# Designing a minibinder against an acyl-CoA thioesterase

The target is an acyl-CoA thioesterase from Halobacteriales.

Target sequence: MSADTYTYTIDVRFRDLDPRSHANHAVYISYCEQAKAALFEEVLTVSLADAPTVVRSLDIEYERAVTLGDRIEVAIGVGHLGRTSYALEYDLGVEDERVATARTMSVRLDSEGTPEPLPDSWRERLGPYHDEA

Starting binder sequence: GDDDDDVEEFYEAQELFDKLFEKALRKSKNGKARIHIDFDNAELYNPKSRKKLEKKARKLKKKNPSFLSSLSDEFMVLMFALKNALEKALSKSS

A model of the two together, with the target as the first chain:
Amino acid sequence: MSADTYTYTIDVRFRDLDPRSHANHAVYISYCEQAKAALFEEVLTVSLADAPTVVRSLDIEYERAVTLGDRIEVAIGVGHLGRTSYALEYDLGVEDERVATARTMSVRLDSEGTPEPLPDSWRERLGPYHDEA
Amino acid sequence: GDDDDDVEEFYEAQELFDKLFEKALRKSKNGKARIHIDFDNAELYNPKSRKKLEKKARKLKKKNPSFLSSLSDEFMVLMFALKNALEKALSKSS
Repeated sequence: MSADTYTYTIDVRFRDLDPRSHANHAVYISYCEQAKAALFEEVLTVSLADAPTVVRSLDIEYERAVTLGDRIEVAIGVGHLGRTSYALEYDLGVEDERVATARTMSVRLDSEGTPEPLPDSWRERLGPYHDEA
Repeated sequence: GDDDDDVEEFYEAQELFDKLFEKALRKSKNGKARIHIDFDNAELYNPKSRKKLEKKARKLKKKNPSFLSSLSDEFMVLMFALKNALEKALSKSS
């Protein structure tokens, strides 16, 4: 618990649900992306929509279904902070119980689609969330 | 036409993801589905292709604001770009 985590709260909406009244499994990824966008705005002071970054891989493990009325707390930490790449680690919980975990690896790209170094400002601002492992 | 096709394509990608989840759950020893998707697809790295996906996502959200407004542009781009990766992941699971 030596690094900070960024937290963001999302209400499950009716349109998130499949016929069994559980959130669609792909929608969990949207919860992660919503929290990531908030982190970008509040911590990096950039809009994720304008950031030249792409996801290279996704790992997700599902623990429990979520349903209408649940309030999801998404906790984000930085798992890796490389030269052109970074990893975000997500813990999704409802009432202090884990419902899923996820990890993304992302790469910053230039206008030609070639990996380029993370800005110094990103390293400085993401550093507090990165547990040096 | 094209707008309807884009909505269908988006939902098809979500259905493929659900199939991947069901396969992962069936193979799970502990009842917890785990999914890995590798997006090393030139489509996301190619600026022209990425711009097309971004335009597609924005157009779809504009046409369906109450339905898709909670989804990020990045998530929608990801779902459009990853159809092949999802199909490949499903075939490797068989």

Every structure here is predicted, and every binding outcome is computed from those structures rather than measured.

## The binder's loops and second helix

The first design makes two changes to the binder, p.Tyr45Gln and p.Ser66Lys. Predicted affinity shows no departure from the baseline, the best design so far, which here is the starting sequence. Binder Tyr45 rests against target Val54 and Leu109 and hydrogen-bonds to target Arg56, whereas glutamine only grazes this area, so those contacts appear dispensable. Position 66 bonds to target Arg15 through its backbone, which lysine also provides.

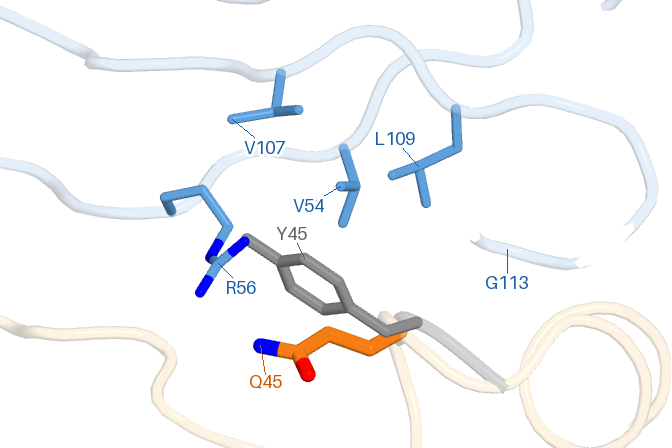
Close-up of p.Tyr45Gln, with the old side chain gray, the new one orange and target residues, including Val54, Arg56 and Leu109, blue. Here and below, any dashes link polar atoms that lie close in one sampled model; the text follows the consensus of the predictions, so the two can differ.

The predicted effect of p.Tyr45Phe with p.Pro47Ala on binding, judged against the baseline, is neutral. Lacking a hydroxyl, binder Phe45 loses the bond to target Arg56 but lies against the target's hydrophobic Val54, Val107 and Leu109. Alanine gives up proline's fit against target Glu112 and Gly113. New contacts elsewhere, including a salt bridge from binder Glu74 to target Lys36, may compensate.

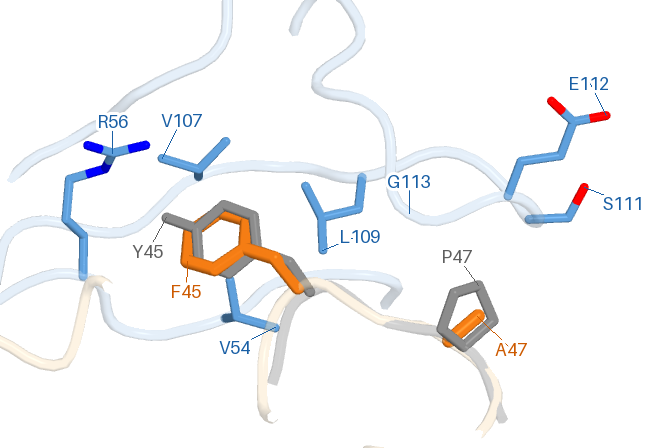
The changes p.Tyr45Phe and p.Pro47Ala beside target Val54, Val107, Leu109 and Glu112.

The model suggests that p.Phe39His, p.Pro47Leu and p.Met79Glu together greatly loosen binding versus the baseline. The binder cannot be placed reliably, so only the old contacts offer clues: binder Phe39 covers target Val55 through Leu58, and binder Met79 meets target Ala26. Polar or charged groups may be costly to bury there, but no single change can be blamed.

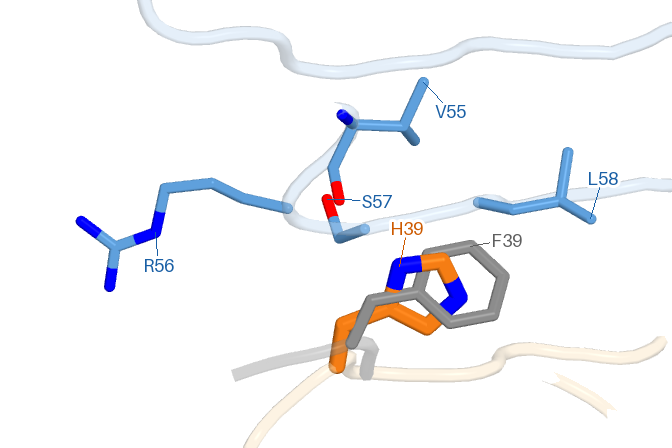
The change p.Phe39His with target Val55, Arg56, Ser57 and Leu58.

## The first helix and its neighbors at the interface

The design with p.Asp18Asn and p.Ile35Ala is predicted to be a worse binder than the baseline. Binder Asp18 hydrogen-bonds to target His25, while asparagine bonds to the backbone of target His25 and Ala26. Binder Ala35 keeps isoleucine's backbone bond to target Ile60. These contacts do not explain the decline, although the smaller side chain might support the binder's strand less well.

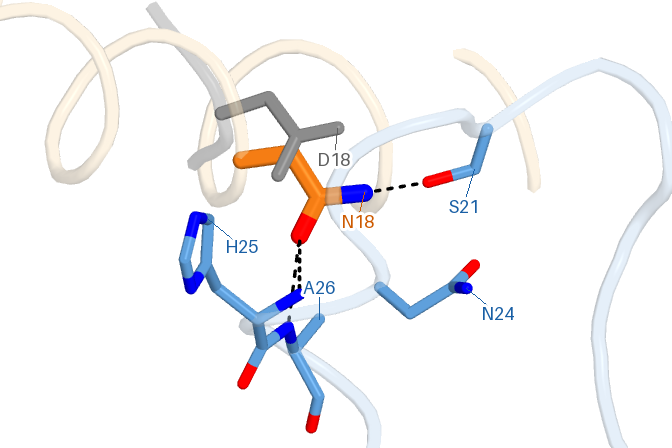
The change p.Asp18Asn near target Asn24, His25 and Ala26.

For p.Glu22Ser with p.Pro47Phe, predicted affinity stays about level with the baseline. Serine removes the salt bridge from binder Glu22 to target Arg20, and phenylalanine merely skims the target loop around Gly113, where proline sits closely. Neither original contact seems essential.

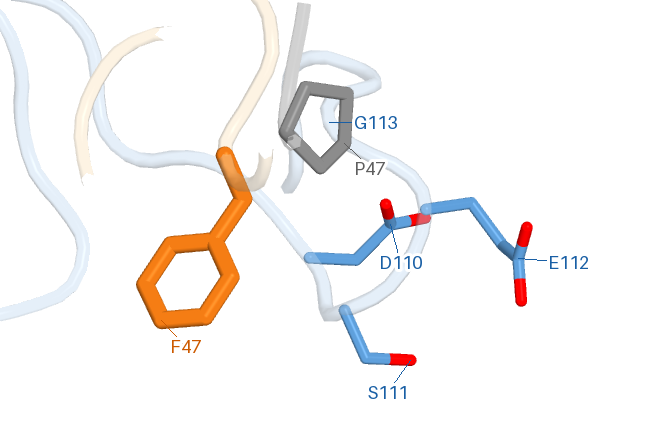
The change p.Pro47Phe beside target Asp110, Ser111, Glu112 and Gly113.

The computed effect of p.Phe21Tyr with p.Pro47Lys on binding is neutral against the baseline. Either ring at binder position 21 lies against target His25 and Tyr62, so the aromatic contact survives. Lysine trades proline's packing for a hydrogen bond to the backbone of target Ser111.

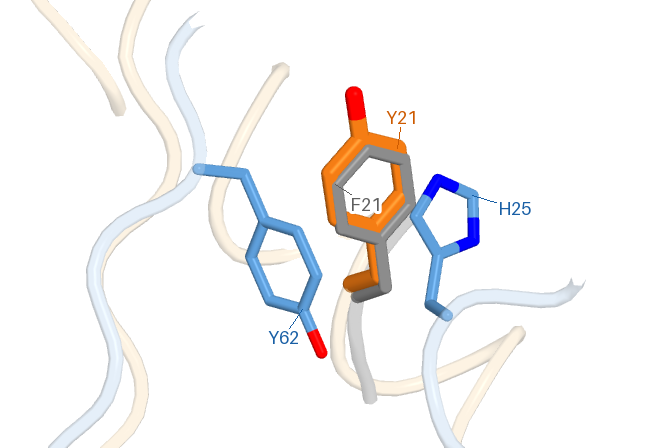
The change p.Phe21Tyr with target His25 and Tyr62.

## The third helix and the interface loops

The modeled complex suggests that p.Glu74Ser with p.Phe75Tyr tightens binding versus the baseline, and both are carried forward. Binder Glu74 only brushes target Glu33, a like charge, whereas serine hydrogen-bonds to it. Binder Tyr75 keeps the ring's contacts with target Ile29, Ser30 and Glu33 and adds target Ala26. Relief of repulsion and broader packing may both contribute.

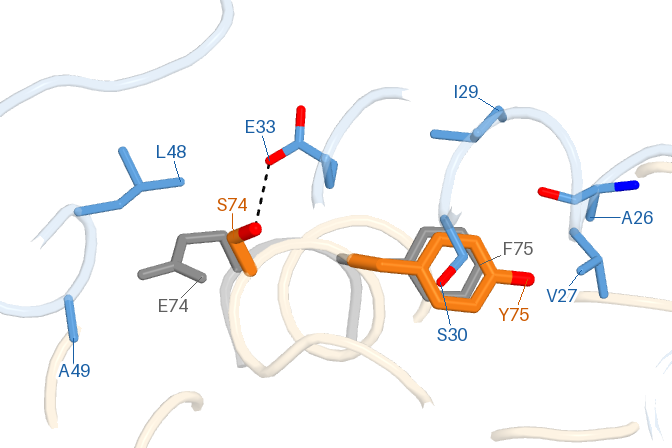
The changes p.Glu74Ser and p.Phe75Tyr with target Ala26, Ile29, Ser30 and Glu33.

The design with p.Tyr45Asn, p.Ser66Ala and p.Ser72Asp is predicted to bind about as well as this new baseline. Asparagine retains only a light touch on target Val54 and Leu109. Binder Ala66 makes a backbone bond to target Arg15 and binder Asp72 settles against target Gln34, firming up two faint contacts and perhaps offsetting the loss.

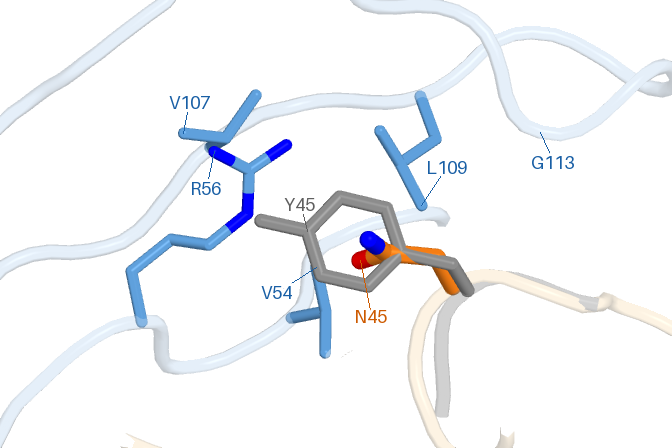
The change p.Tyr45Asn near target Val54, Arg56 and Leu109.

With p.Phe39Leu and p.Tyr45Gln, predicted affinity improves over the baseline, and both changes are kept. Leucine no longer reaches target Ser57 and Leu58, but preserves contact with target Val55 and Arg56, including the backbone bond to the latter. Glutamine exchanges tyrosine's hydrophobic contacts for hydrogen bonds to target Arg56 and the backbone of target Gly113. Since p.Tyr45Gln also appears in the neutral first design, the gain may depend on leucine or on the combination.

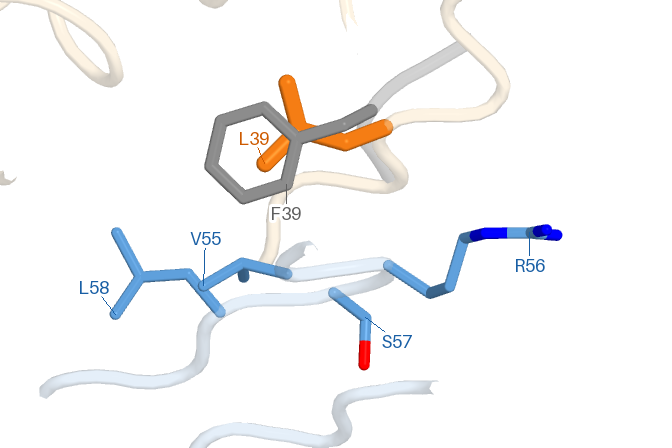
The change p.Phe39Leu alongside target Val55, Arg56, Ser57 and Leu58.

The predicted effect of p.Asp40Ser, p.Leu71Glu and p.Asp73Phe on binding is an improvement over the baseline, and all three are carried forward. The old residues have little or no contact with the target. Now binder Ser40 forms a backbone bond with target Arg56, and binder Phe73 leans on target Ala49. Binder Glu71 makes salt bridges with target Arg13 and Arg15 and a hydrogen bond to target Ser30. A carboxylate suits that basic patch, though its share of the gain is not isolated.

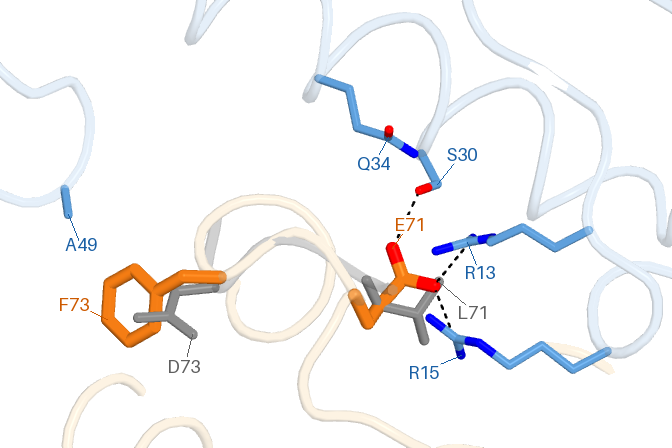
The changes p.Leu71Glu and p.Asp73Phe with target Arg13, Arg15, Ser30 and Ala49.

## The aromatic patch around target Tyr62

The modeled complex suggests that p.Asp4Glu, p.Phe17Tyr and p.Asn64Arg leave binding much as in the baseline. Binder positions 4 and 64 have no lasting target contact before or after. Binder Tyr17 keeps phenylalanine's place against target His25, Ala26, Ile29 and Tyr62 and adds a hydrogen bond to the last, while some polar contacts elsewhere disappear.

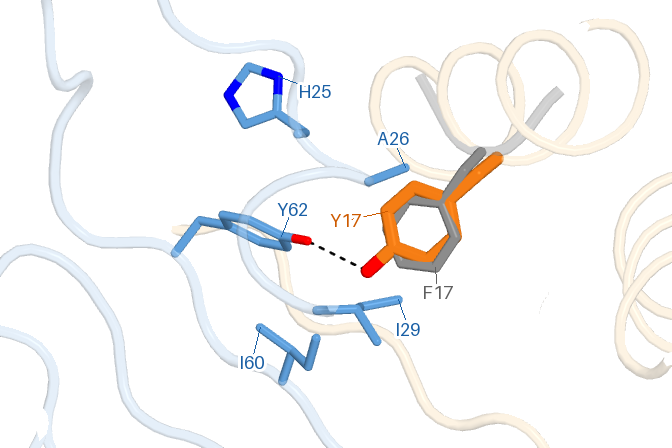
The change p.Phe17Tyr among target His25, Ala26, Ile29 and Tyr62.

The design pairing p.Phe17Tyr with p.Phe21Tyr is expected to be about as good a binder as the baseline. Both rings retain their packing and add hydrogen bonds, to target Tyr62 and His25 respectively, while binder Gln14 and Asp18 each lose a bond. A hydroxyl must shed water to enter an interface, which may also limit the benefit.

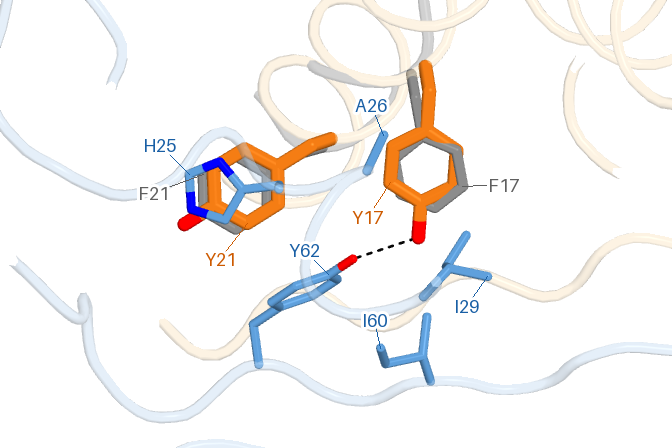
The changes p.Phe17Tyr and p.Phe21Tyr with target His25, Ile29 and Tyr62.

## The paired strands and their ends

For p.Arg34Lys with p.Leu68Met, predicted affinity does not depart from the baseline. Lysine, long and positive like arginine, still lies against target Glu61. Methionine loses only leucine's glancing contact with target Arg15. Contacts from binder Phe17 to target Tyr62 and from binder Lys32 to target Glu61 also lapse without apparent cost.

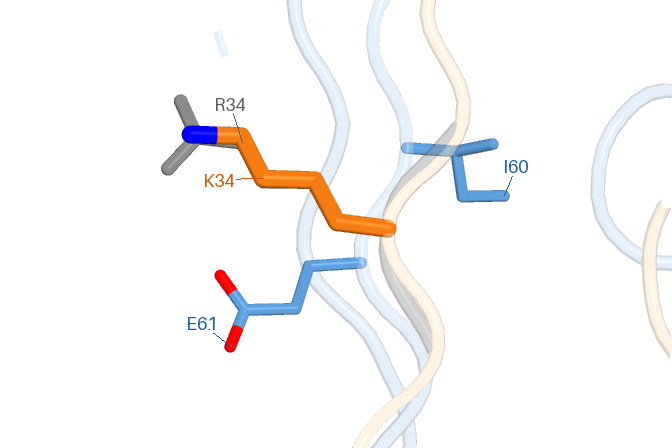
The change p.Arg34Lys beside target Ile60 and Glu61.

The predicted effect of p.Ala33Tyr with p.Leu68Phe on binding, judged against the baseline, is a large reduction. Binder position 33 keeps its backbone bond to target Tyr62, and binder position 68 still just grazes target Arg15. The contacts lost elsewhere also vanish in neutral designs, so they explain little. Crowding by either new ring is possible but unproven.

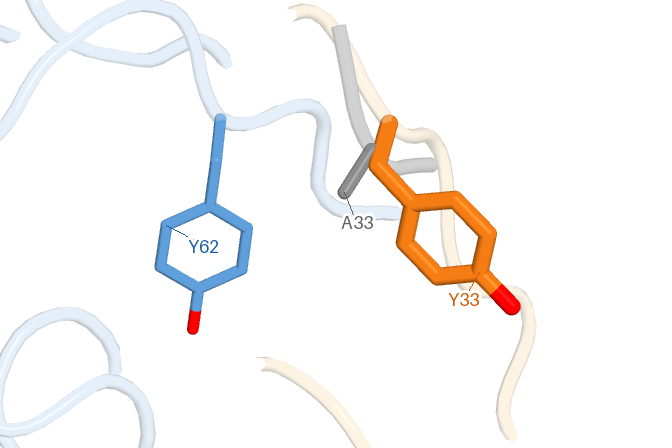
The change p.Ala33Tyr next to target Tyr62.

The modeled complex suggests that p.Glu15Asp with p.Ser40Ala does not appreciably change binding versus the baseline. Binder position 15 goes from no regular contact to a faint one with target Asn24. Alanine preserves serine's backbone bond to target Arg56, so the hydroxyl appears unnecessary.

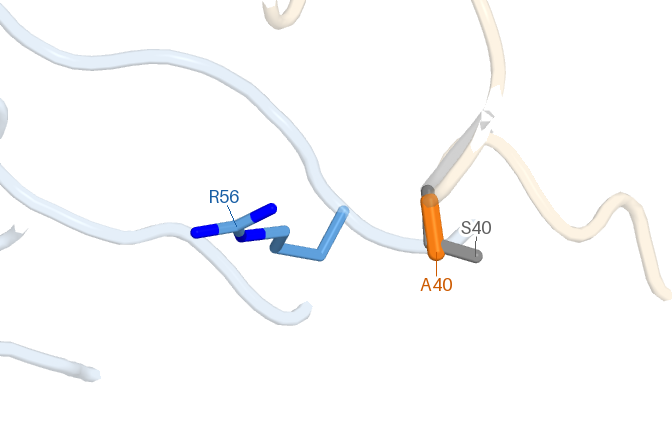
The change p.Ser40Ala next to target Arg56.

The design with p.Leu39Val and p.Glu71Arg is predicted to be a worse binder than the baseline. Valine keeps leucine's contacts with target Val55 and Arg56. Arginine loses glutamate's salt bridges to target Arg13 and Arg15 and its hydrogen bond to target Ser30, bringing positive charge to a positive patch. That reversal is the likelier cause, though valine may contribute.

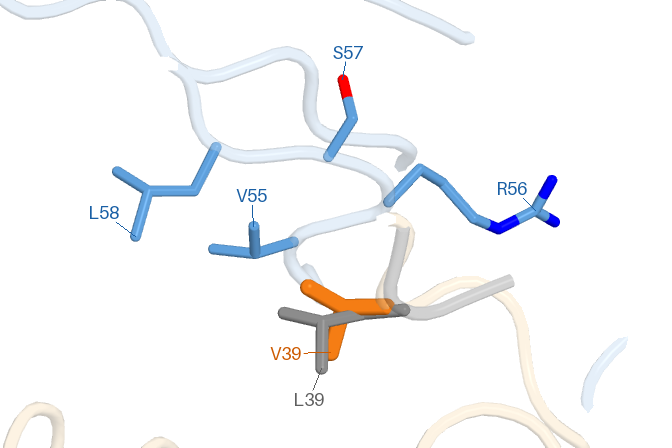
The change p.Leu39Val alongside target Val55, Arg56, Ser57 and Leu58.

## What the target wants from a binder

The best design overall carries p.Phe39Leu, p.Asp40Ser, p.Tyr45Gln, p.Leu71Glu, p.Asp73Phe, p.Glu74Ser and p.Phe75Tyr. It is predicted to bind far better than the start, with a confidently modeled interface.

Final binder sequence: GDDDDDVEEFYEAQELFDKLFEKALRKSKNGKARIHIDLSNAELQNPKSRKKLEKKARKLKKKNPSFLSSESFSYMVLMFALKNALEKALSKSS

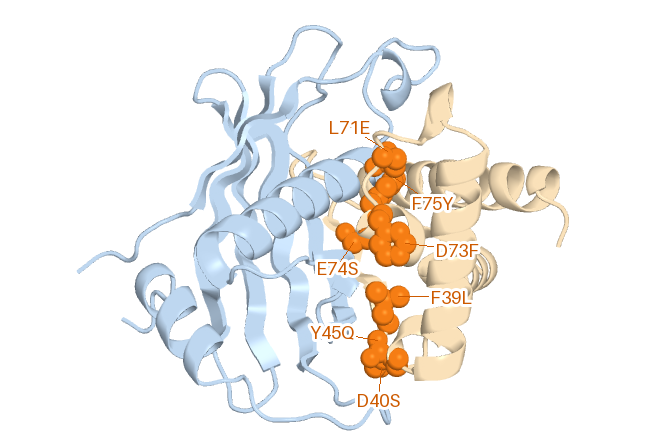
The whole final complex, with the target pale blue, the binder pale orange and side chains that differ from the start as orange spheres.

The predictions favor a binder that pairs with the target's strand, using the backbone of binder positions 33, 35, 37, 39 and 40 to bond with target Tyr62, Ile60, Leu58 and Arg56. Aromatic rings at binder positions 17, 21 and 75, together with Met79, cover the target surface around His25, Ala26, Ile29 and Tyr62. Extra hydroxyls at binder positions 17 and 21 bring no net gain.

The favored designs also place an acid at binder position 71 facing target Arg13 and Arg15, a small hydrogen-bond donor at 74 facing target Glu33, and a hydrophobic group at 73 against target Ala49. They pair leucine at binder position 39 with glutamine at 45, although positions 45, 47 and 66 tolerate varied side chains.

The predictions argue most strongly against His39 with Leu47 and Glu79, and against Tyr33 with Phe68, in the binder. They also disfavor binder Asn18 with Ala35, and Val39 with Arg71. These changes come in groups, so the lessons are inferences: keep binder positions 35, 39 and 79 large and hydrophobic, be wary of added bulk at 33 and 68, and keep positive charge away from target Arg13 and Arg15.